# Swapping side chains in a nanobody against a LysR substrate-binding domain

The starting design is a nanobody of 126 residues, modelled against a LysR substrate-binding domain-containing protein from Actinomycetes. All structures and binding effects described here come from computation, and none has been measured.

Target sequence: MDDLLATVPGNGARTGIRLGTHPHILLGEWLRLLETELPYRAVDTSLDYSGAVLTHFLANDQVDVVFMGRVADHHAPPLPSGTTERVITIEPCGIALASTHPLASRGRVSLTDLAGETWIPPQGGDDGGTAMLRAACEAAGFTPRFRYAEVDFNSMVGFVAAGFAITLASPTWVPGDGVTVVALSSHSTDCYRVLRWRTATMPTSEIDILHRTYHKLYRSIVQRNTAALRWLADNPDSRPRLLDVPTG

Starting nanobody: QVQLVESGGALVQPGGSLRLSCAASGFTVSDASMRWYRQAPGKEREWVAAILRDGGKKTYEDSVKGRFTISRDDARNTVYLQMNSLKPEDTAVYYCAAHTLTRLSGGPNVQARVHWGQGTQVTVSS

In silico complex, binder last:
Amino acid sequence: MDDLLATVPGNGARTGIRLGTHPHILLGEWLRLLETELPYRAVDTSLDYSGAVLTHFLANDQVDVVFMGRVADHHAPPLPSGTTERVITIEPCGIALASTHPLASRGRVSLTDLAGETWIPPQGGDDGGTAMLRAACEAAGFTPRFRYAEVDFNSMVGFVAAGFAITLASPTWVPGDGVTVVALSSHSTDCYRVLRWRTATMPTSEIDILHRTYHKLYRSIVQRNTAALRWLADNPDSRPRLLDVPTG
Amino acid sequence: QVQLVESGGALVQPGGSLRLSCAASGFTVSDASMRWYRQAPGKEREWVAAILRDGGKKTYEDSVKGRFTISRDDARNTVYLQMNSLKPEDTAVYYCAAHTLTRLSGGPNVQARVHWGQGTQVTVSS
Repeated sequence: MDDLLATVPGNGARTGIRLGTHPHILLGEWLRLLETELPYRAVDTSLDYSGAVLTHFLANDQVDVVFMGRVADHHAPPLPSGTTERVITIEPCGIALASTHPLASRGRVSLTDLAGETWIPPQGGDDGGTAMLRAACEAAGFTPRFRYAEVDFNSMVGFVAAGFAITLASPTWVPGDGVTVVALSSHSTDCYRVLRWRTATMPTSEIDILHRTYHKLYRSIVQRNTAALRWLADNPDSRPRLLDVPTG
Repeated sequence: QVQLVESGGALVQPGGSLRLSCAASGFTVSDASMRWYRQAPGKEREWVAAILRDGGKKTYEDSVKGRFTISRDDARNTVYLQMNSLKPEDTAVYYCAAHTLTRLSGGPNVQARVHWGQGTQVTVSS
């Protein structure tokens, strides 16, 4: 029989969730939805583009849960002892480039089409993305030029729109201000969206809520974004996979 | 600088009523999720009520539903907890909390923070 007087944790760390996350366009709506779905929890955020920094925060008890992207292989930041990971979404990446770029009208490009381009490297660079991208380009016969490292999201959009560089993009990126996303013909750059948490300190039931609420918003933003819907219809191999919450 | 100051805690008899106030500064209360928590002696702090930023939806812990009402006065930048039909088990220090969202660099980057008041004592005793 459940007690109607059941308590929430009584100190600041026990009444809140400390969420380490990279900045992303769903974060604000996600935090608002969590206020409804976890009304007894207050969420603090620690923001960093670096998967290694976020994972360090988790290992040192500076956050309770991390939301981050990573690649699938040995380039990804290692999982610390005493923590666990759930992959919740797999996103094939596209290429963001200026809308005036000659390749902007193509539905699909290969890495070899990009051999002469300047890249903004994947943000943070230590989530495996920069190493993976360099290795993929070298396997395709060229060494990518990286510039403008560590620009924030808004500066990145402006650099791409002005034609200074290209970058990897999520299928759900809402292009604007002169940026177009084109499909990439290989999956060597797929992004894995993951939750990482310390097993002893985060209830799995709350991890499940974070998972489900993120997916609810992911579906909603895609449904509201005509450009994303059109792009996914034209690029079925680039459809994100929303992985189900494990059933007990 | 965000500050929350609770007031209105008192000694009351069972069945009595009390109104707590939380005066906020450094942010606008309608832009935050405002909440009340309580902590009884020897117990963990527990959530009581919230009023959300989007449309001001109100939510309550089951044991206080129907007896307590959270409300917000935007002109005074103040949140209230009206407590009716008080019981001895409502005895606790009551804390106001603000869950704020702050835009960083003016873009899609947001940061969430929880701010706590100092607390106000409510004692329900004959």

Residues are numbered sequentially along each chain, without an antibody numbering scheme.

The nanobody's CDR3 loop runs alongside a target strand, where binder A112 forms backbone hydrogen bonds with target T45, and binder H99 and V114 contact target V43 and A42, respectively. Binder L101 and V110 rest on the target helix that carries G28 and L31, while binder P108 and N109 reach the target loop spanning P23 to I25.

In CDR2, R53 and D54 form salt bridges with target E35 and R32. Binder R35, Y37 and W47 meet the target loop from P39 to R41.

Each mutant is built from, and compared with, the reference, meaning the best design so far. The starting design is the first reference.

## P108->R

Binder P108, in CDR3, lies against target I25 and F153. With arginine in its place, the modelled interaction gets stronger, and this mutant becomes the reference.

R108 keeps the contact with target F153, leans on target H24 and forms a backbone-to-backbone hydrogen bond with it. Proline lacks a backbone NH and restricts the shape of the chain, so the gain may owe as much to removing proline as to adding arginine.

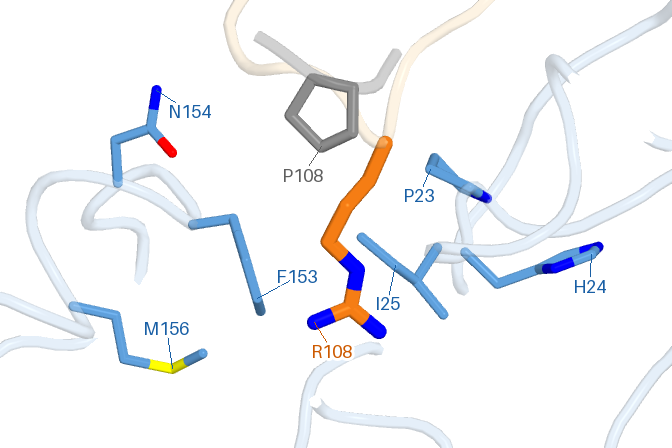
P108->R beside target H24, I25 and F153, with the old side chain in gray, the new one in orange and target residues in blue. In every panel, a dashed line is a polar contact in that particular model; the description keeps to bonds found in a majority of the models.

## L101->R + R108->E

Binder L101 touches L31 on the target helix, and R108 contacts target H24 and F153. Together these swaps are expected to reduce affinity sharply, so neither is kept.

The mutant has no reliable modelled position on the target. Placing a charge against a leucine could be costly, as could reversing the charge at 108, but the two effects cannot be separated.

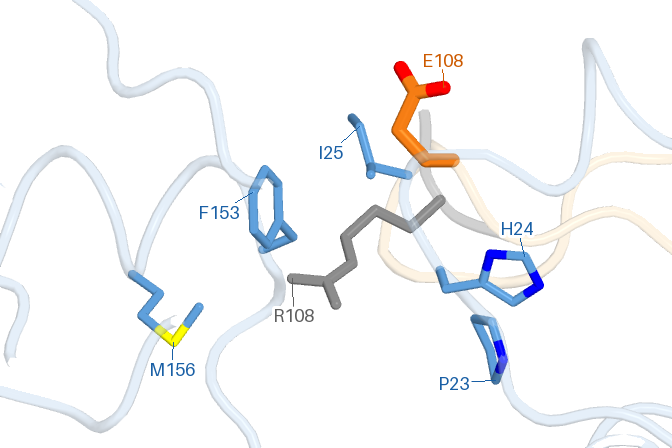
R108->E near target H24, I25 and F153, with the mutant laid onto the earlier design's pose.

## Q111->I

Binder Q111 only grazes target T45 and L47. Swapping it for isoleucine leaves the modelled interaction essentially unchanged, and the reference stays.

I111 makes equally slight contact. Elsewhere, binder E44 meets target R14, while binder R108 and A112 lose their packing against target H24 and T45. These small shifts may offset one another.

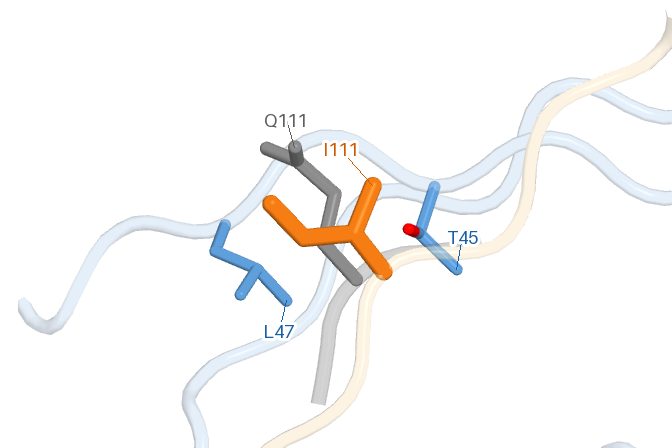
Q111->I beside target T45 and L47.

## V110->N

In the reference, binder V110 nestles against L27, G28 and L31 of the target helix. Asparagine here is expected to leave affinity about where it is, and the swap is not carried forward.

Of those target residues, N110 retains only G28. Binder L101 gains contact with target R32, while packing against target H24 and T45 loosens. The position seems to tolerate a polar side chain of similar size.

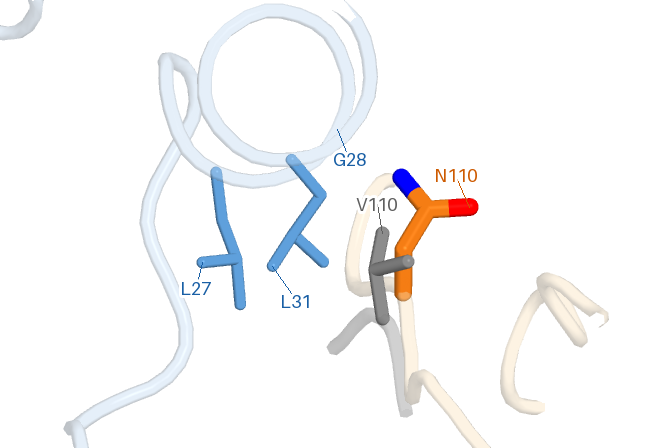
V110->N next to target L27, G28 and L31.

## A112->W

Binder A112 sits against target L31 and T45 and pairs its backbone with that of T45. With tryptophan, the modelled interaction gets much weaker, so alanine stays.

No dependable binding pose emerges. A likely explanation is that the space between the target's helix and strand fits a methyl group, whereas an indole ring would force the paired backbones apart.

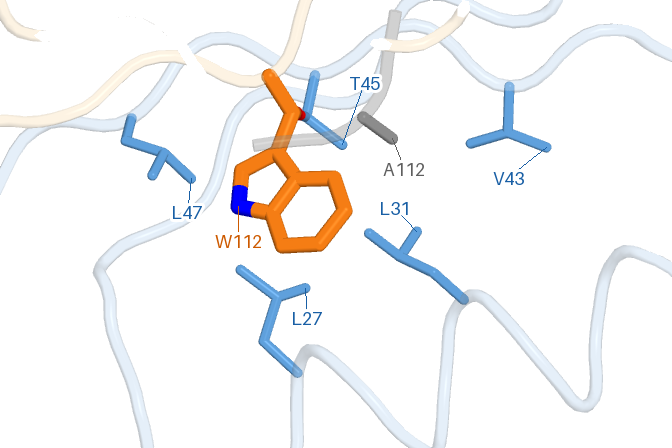
A112->W among target L27, L31, V43, T45 and L47.

## V114->W

Farther along CDR3, V114 rests on target A42. Tryptophan at this position is expected to reduce affinity greatly, and the reference keeps valine.

The predicted complex is too uncertain to show new contacts. The large ring may keep CDR3 from lying close to the target strand.

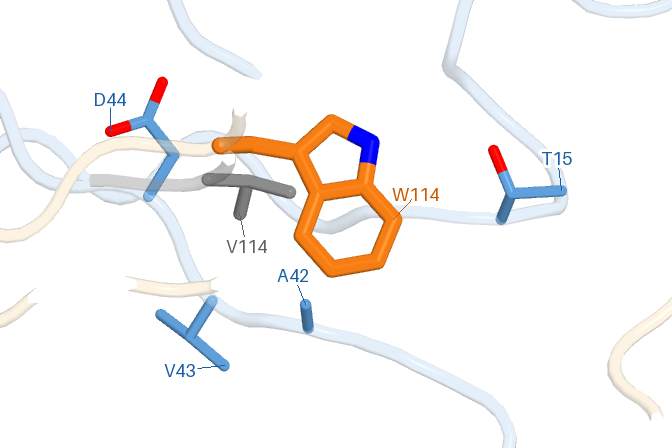
V114->W near target T15, A42, V43 and D44.

## H99->Y + A112->K

In the current reference, binder H99 only brushes target E35 and V43, while A112 contacts target L31 and bonds to T45. The modelled interaction becomes far weaker with this pair, and both swaps are dropped.

The nanobody cannot be placed with confidence. Lysine, like tryptophan, is much larger than alanine, which fits the idea of limited room at 112. Tyrosine at 99 could also contribute.

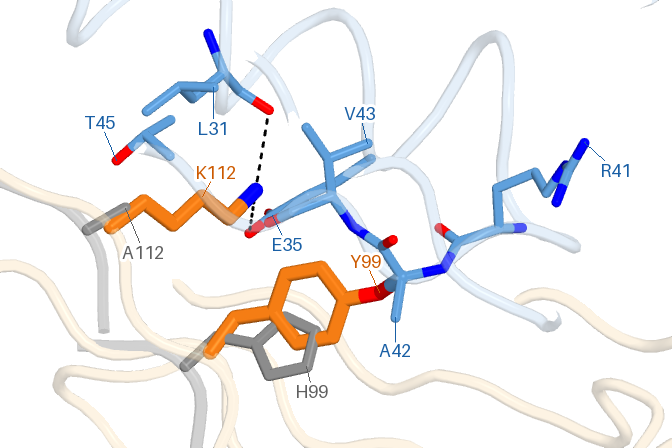
H99->Y + A112->K with target L31, E35, V43 and T45.

## L52->K + R108->N

Binder L52, in CDR2, lies against target E35, and R108 engages target H24 and F153. A large drop in predicted affinity follows these swaps, leaving the reference as it is.

Lysine might seem a natural partner for the glutamate, but there is no trustworthy pose to show such a pairing. Binder R53 already forms a salt bridge with target E35 in the starting design, so another positive charge may be poorly accommodated. Shortening the side chain at 108 could equally be responsible.

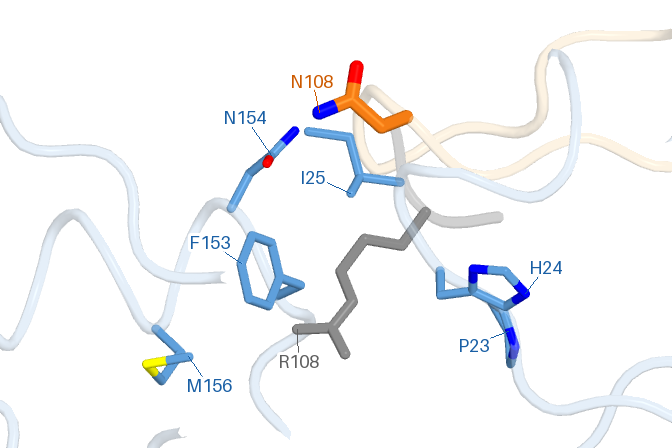
R108->N beside target P23, H24, I25 and F153.

## R113->Q

Binder R113 forms a salt bridge with target D44 and a hydrogen bond to the backbone of target T45. When glutamine replaces it, the modelled interaction gets much weaker, so arginine is retained.

The mutant's placement is unreliable, but this single swap does isolate the position. Glutamine is shorter and neutral, which suggests that arginine's reach, its charge or both matter beside target D44.

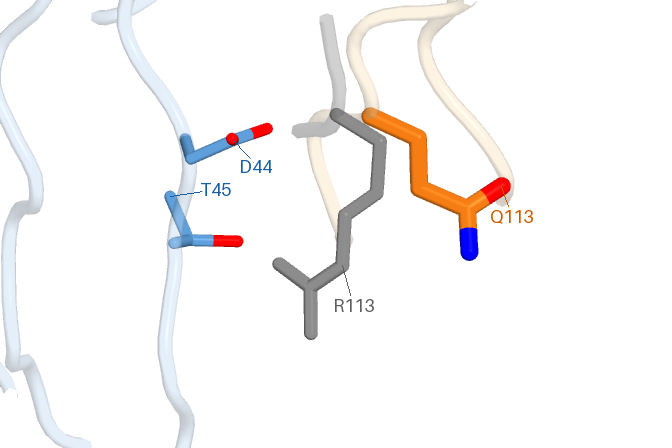
R113->Q next to target D44 and T45.

## N109->G + Q111->I

Binder N109 touches target P23, and Q111 skims target T45 and L47. This combination is expected to enhance affinity. It becomes the reference, with both swaps joining R108.

G109 makes only faint contact with target P23 and L47, and I111 remains at the edge of target T45 and L47. The new hydrogen bond comes from the residue between them, linking the backbone of binder V110 to target T45. Glycine's flexibility may let the loop settle closer. Since Q111->I alone makes little difference, the gain probably depends on glycine, by itself or together with isoleucine.

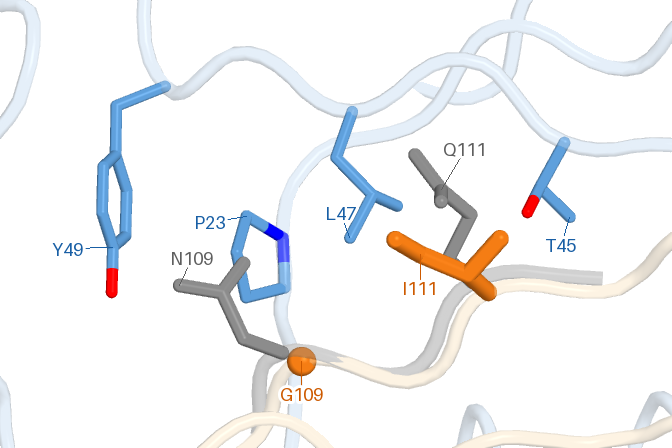
N109->G + Q111->I with target P23, T45, L47 and Y49.

## I111->T

Binder I111 has just a light touch on target T45 and L47. Threonine, also branched but smaller and polar, makes the modelled interaction weaker and is not adopted.

T111 is similarly peripheral, and binder L104 gains contact with target L47. However, binder V110 loses its packing against target L31 and its backbone hydrogen bond to target T45. Position 111 may therefore act through the shape of the loop.

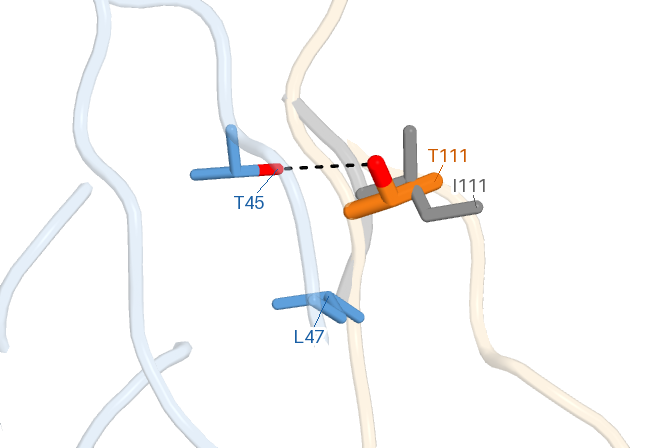
I111->T beside target T45 and L47.

## R35->I + L104->V

Binder R35 donates hydrogen bonds to the backbone of target P39 and R41, whereas L104 scarcely reaches target L47. The pair is expected to reduce affinity severely, and neither swap survives.

No convincing pose is found. Isoleucine's side chain cannot replace arginine's hydrogen bonds, making position 35 the likelier cause, although an effect of valine on CDR3 cannot be excluded.

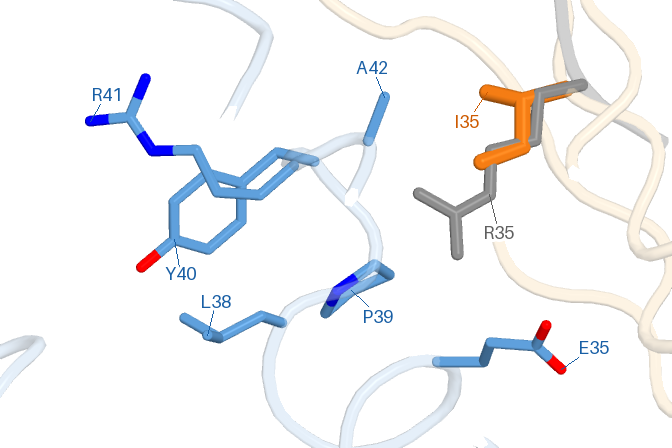
R35->I near target P39, Y40, R41 and A42, with the mutant superimposed on the earlier design's pose.

## I111->N

This swap puts a small amide in place of binder I111, which lies at the fringe of target T45 and L47. The modelled interaction gets far weaker, so isoleucine stays.

N111 actually makes closer contact, hydrogen bonding to target T45 and resting on target L47, which binder L104 also meets. Yet binder V110 loses its backbone bond to T45, and R108 loses its packing against target H24 and I25.

Both threonine and asparagine thus cost the V110 bond. Short polar side chains may unsettle the glycine-containing loop, even though the longer glutamine does about as well as isoleucine in the earlier loop with N109.

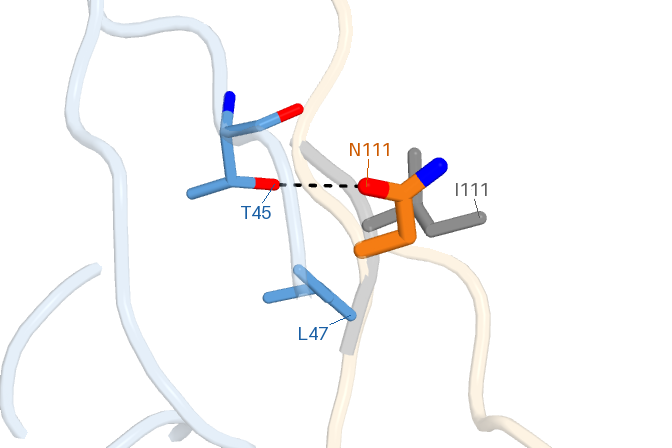
I111->N alongside target T45 and L47.

## H99->N

Binder H99, near the start of CDR3, makes only marginal contact with target E35, A42 and V43 in the reference. Asparagine is expected to enhance affinity greatly, and this mutant takes over as the reference.

N99 fits against target A42 and hydrogen bonds to the backbone of target V43. Binder S33 gains a hydrogen bond to target E35, and binder Y37 bonds to the backbone of target T15 and Y40, although binder A112 loses contact with target L31. The smaller side chain plausibly lets this whole face of the nanobody sit more snugly.

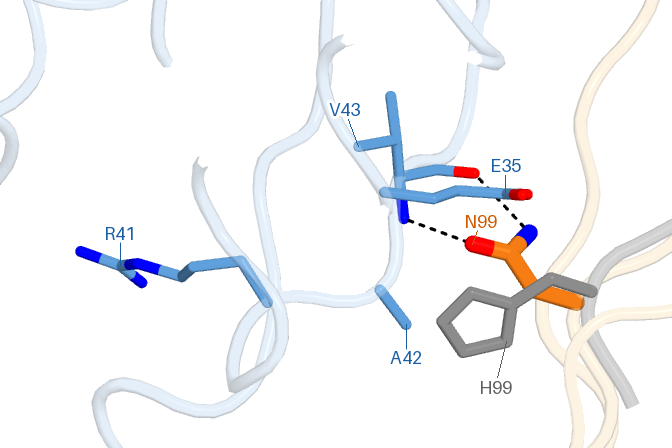
H99->N among target E35, R41, A42 and V43.

## K58->T + G109->D

Binder K58, in CDR2, has no consistent contact with the target, and G109 lies just within reach of target P23 and L47. With these swaps the modelled interaction gets weaker, so the reference is unchanged.

T58 likewise makes no lasting contact. D109 presses against target P23 and L47, but the backbone bond from binder R108 to target H24 disappears, as does the bond from binder S33 to target E35. Aspartate may restrict the loop while placing a charge beside nonpolar residues, though an indirect effect of T58 remains possible.

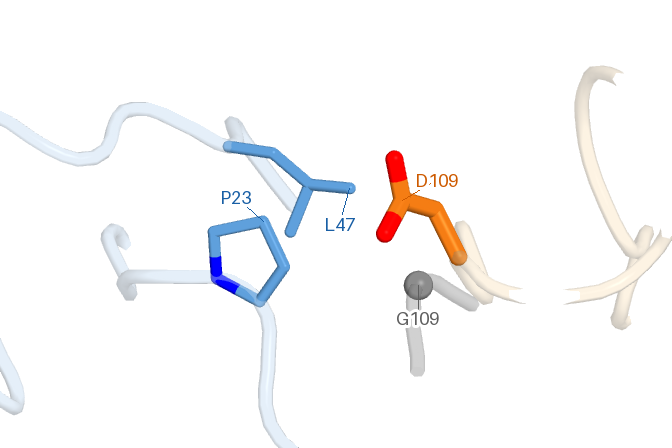
G109->D beside target P23 and L47.

## The final design: H99->N + P108->R + N109->G + Q111->I

The best design overall is the reference established by H99->N. All its swaps lie in CDR3. Its interface is predicted with confidence, and its modelled interaction is far stronger than that of the starting design.

Final nanobody: QVQLVESGGALVQPGGSLRLSCAASGFTVSDASMRWYRQAPGKEREWVAAILRDGGKKTYEDSVKGRFTISRDDARNTVYLQMNSLKPEDTAVYYCAANTLTRLSGGRGVIARVHWGQGTQVTVSS

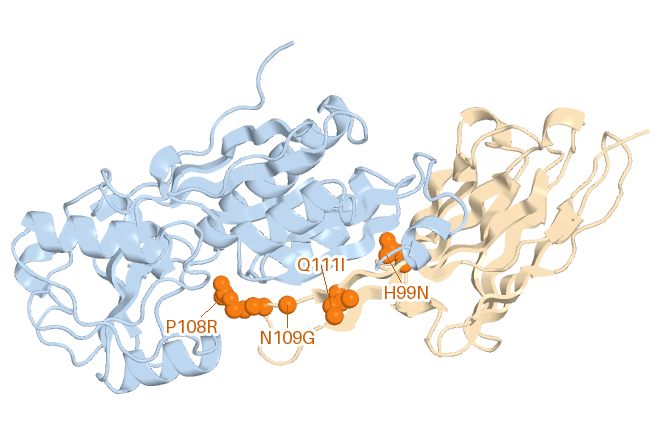
The whole final complex, with the target in pale blue, the binder in pale orange and the side chains that differ from the start as orange spheres.

## What this target wants from a binder

The predictions favor a CDR3 that lies close along the target strand from A42 to T45 and hydrogen bonds to its backbone. On the binder, that means a compact amide at 99, a small residue at 112, arginine at 113 near target D44, and a modest nonpolar side chain such as valine at 114.

Toward target H24 and F153, they favor arginine over proline at binder 108, followed by a flexible glycine at 109 paired with isoleucine at 111. Binder 110 accepts either valine or asparagine in the loop where both are compared.

The best model also keeps binder L101 against target L31, L52 and R53 at target E35, and D54 at target R32. Binder R35, Y37 and W47 hold the target loop from P39 to R41. Support for these positions is less direct, since none is swapped alone.

The predictions argue against bulky side chains at binder 112 and 114, glutamine in place of R113, and short polar residues at 111. More tentatively, they disfavor new charges at 52, 101 and 109, and the loss of arginine at 35 or 108. A swap that adds local contacts can still reduce predicted affinity when neighboring backbone hydrogen bonds are lost.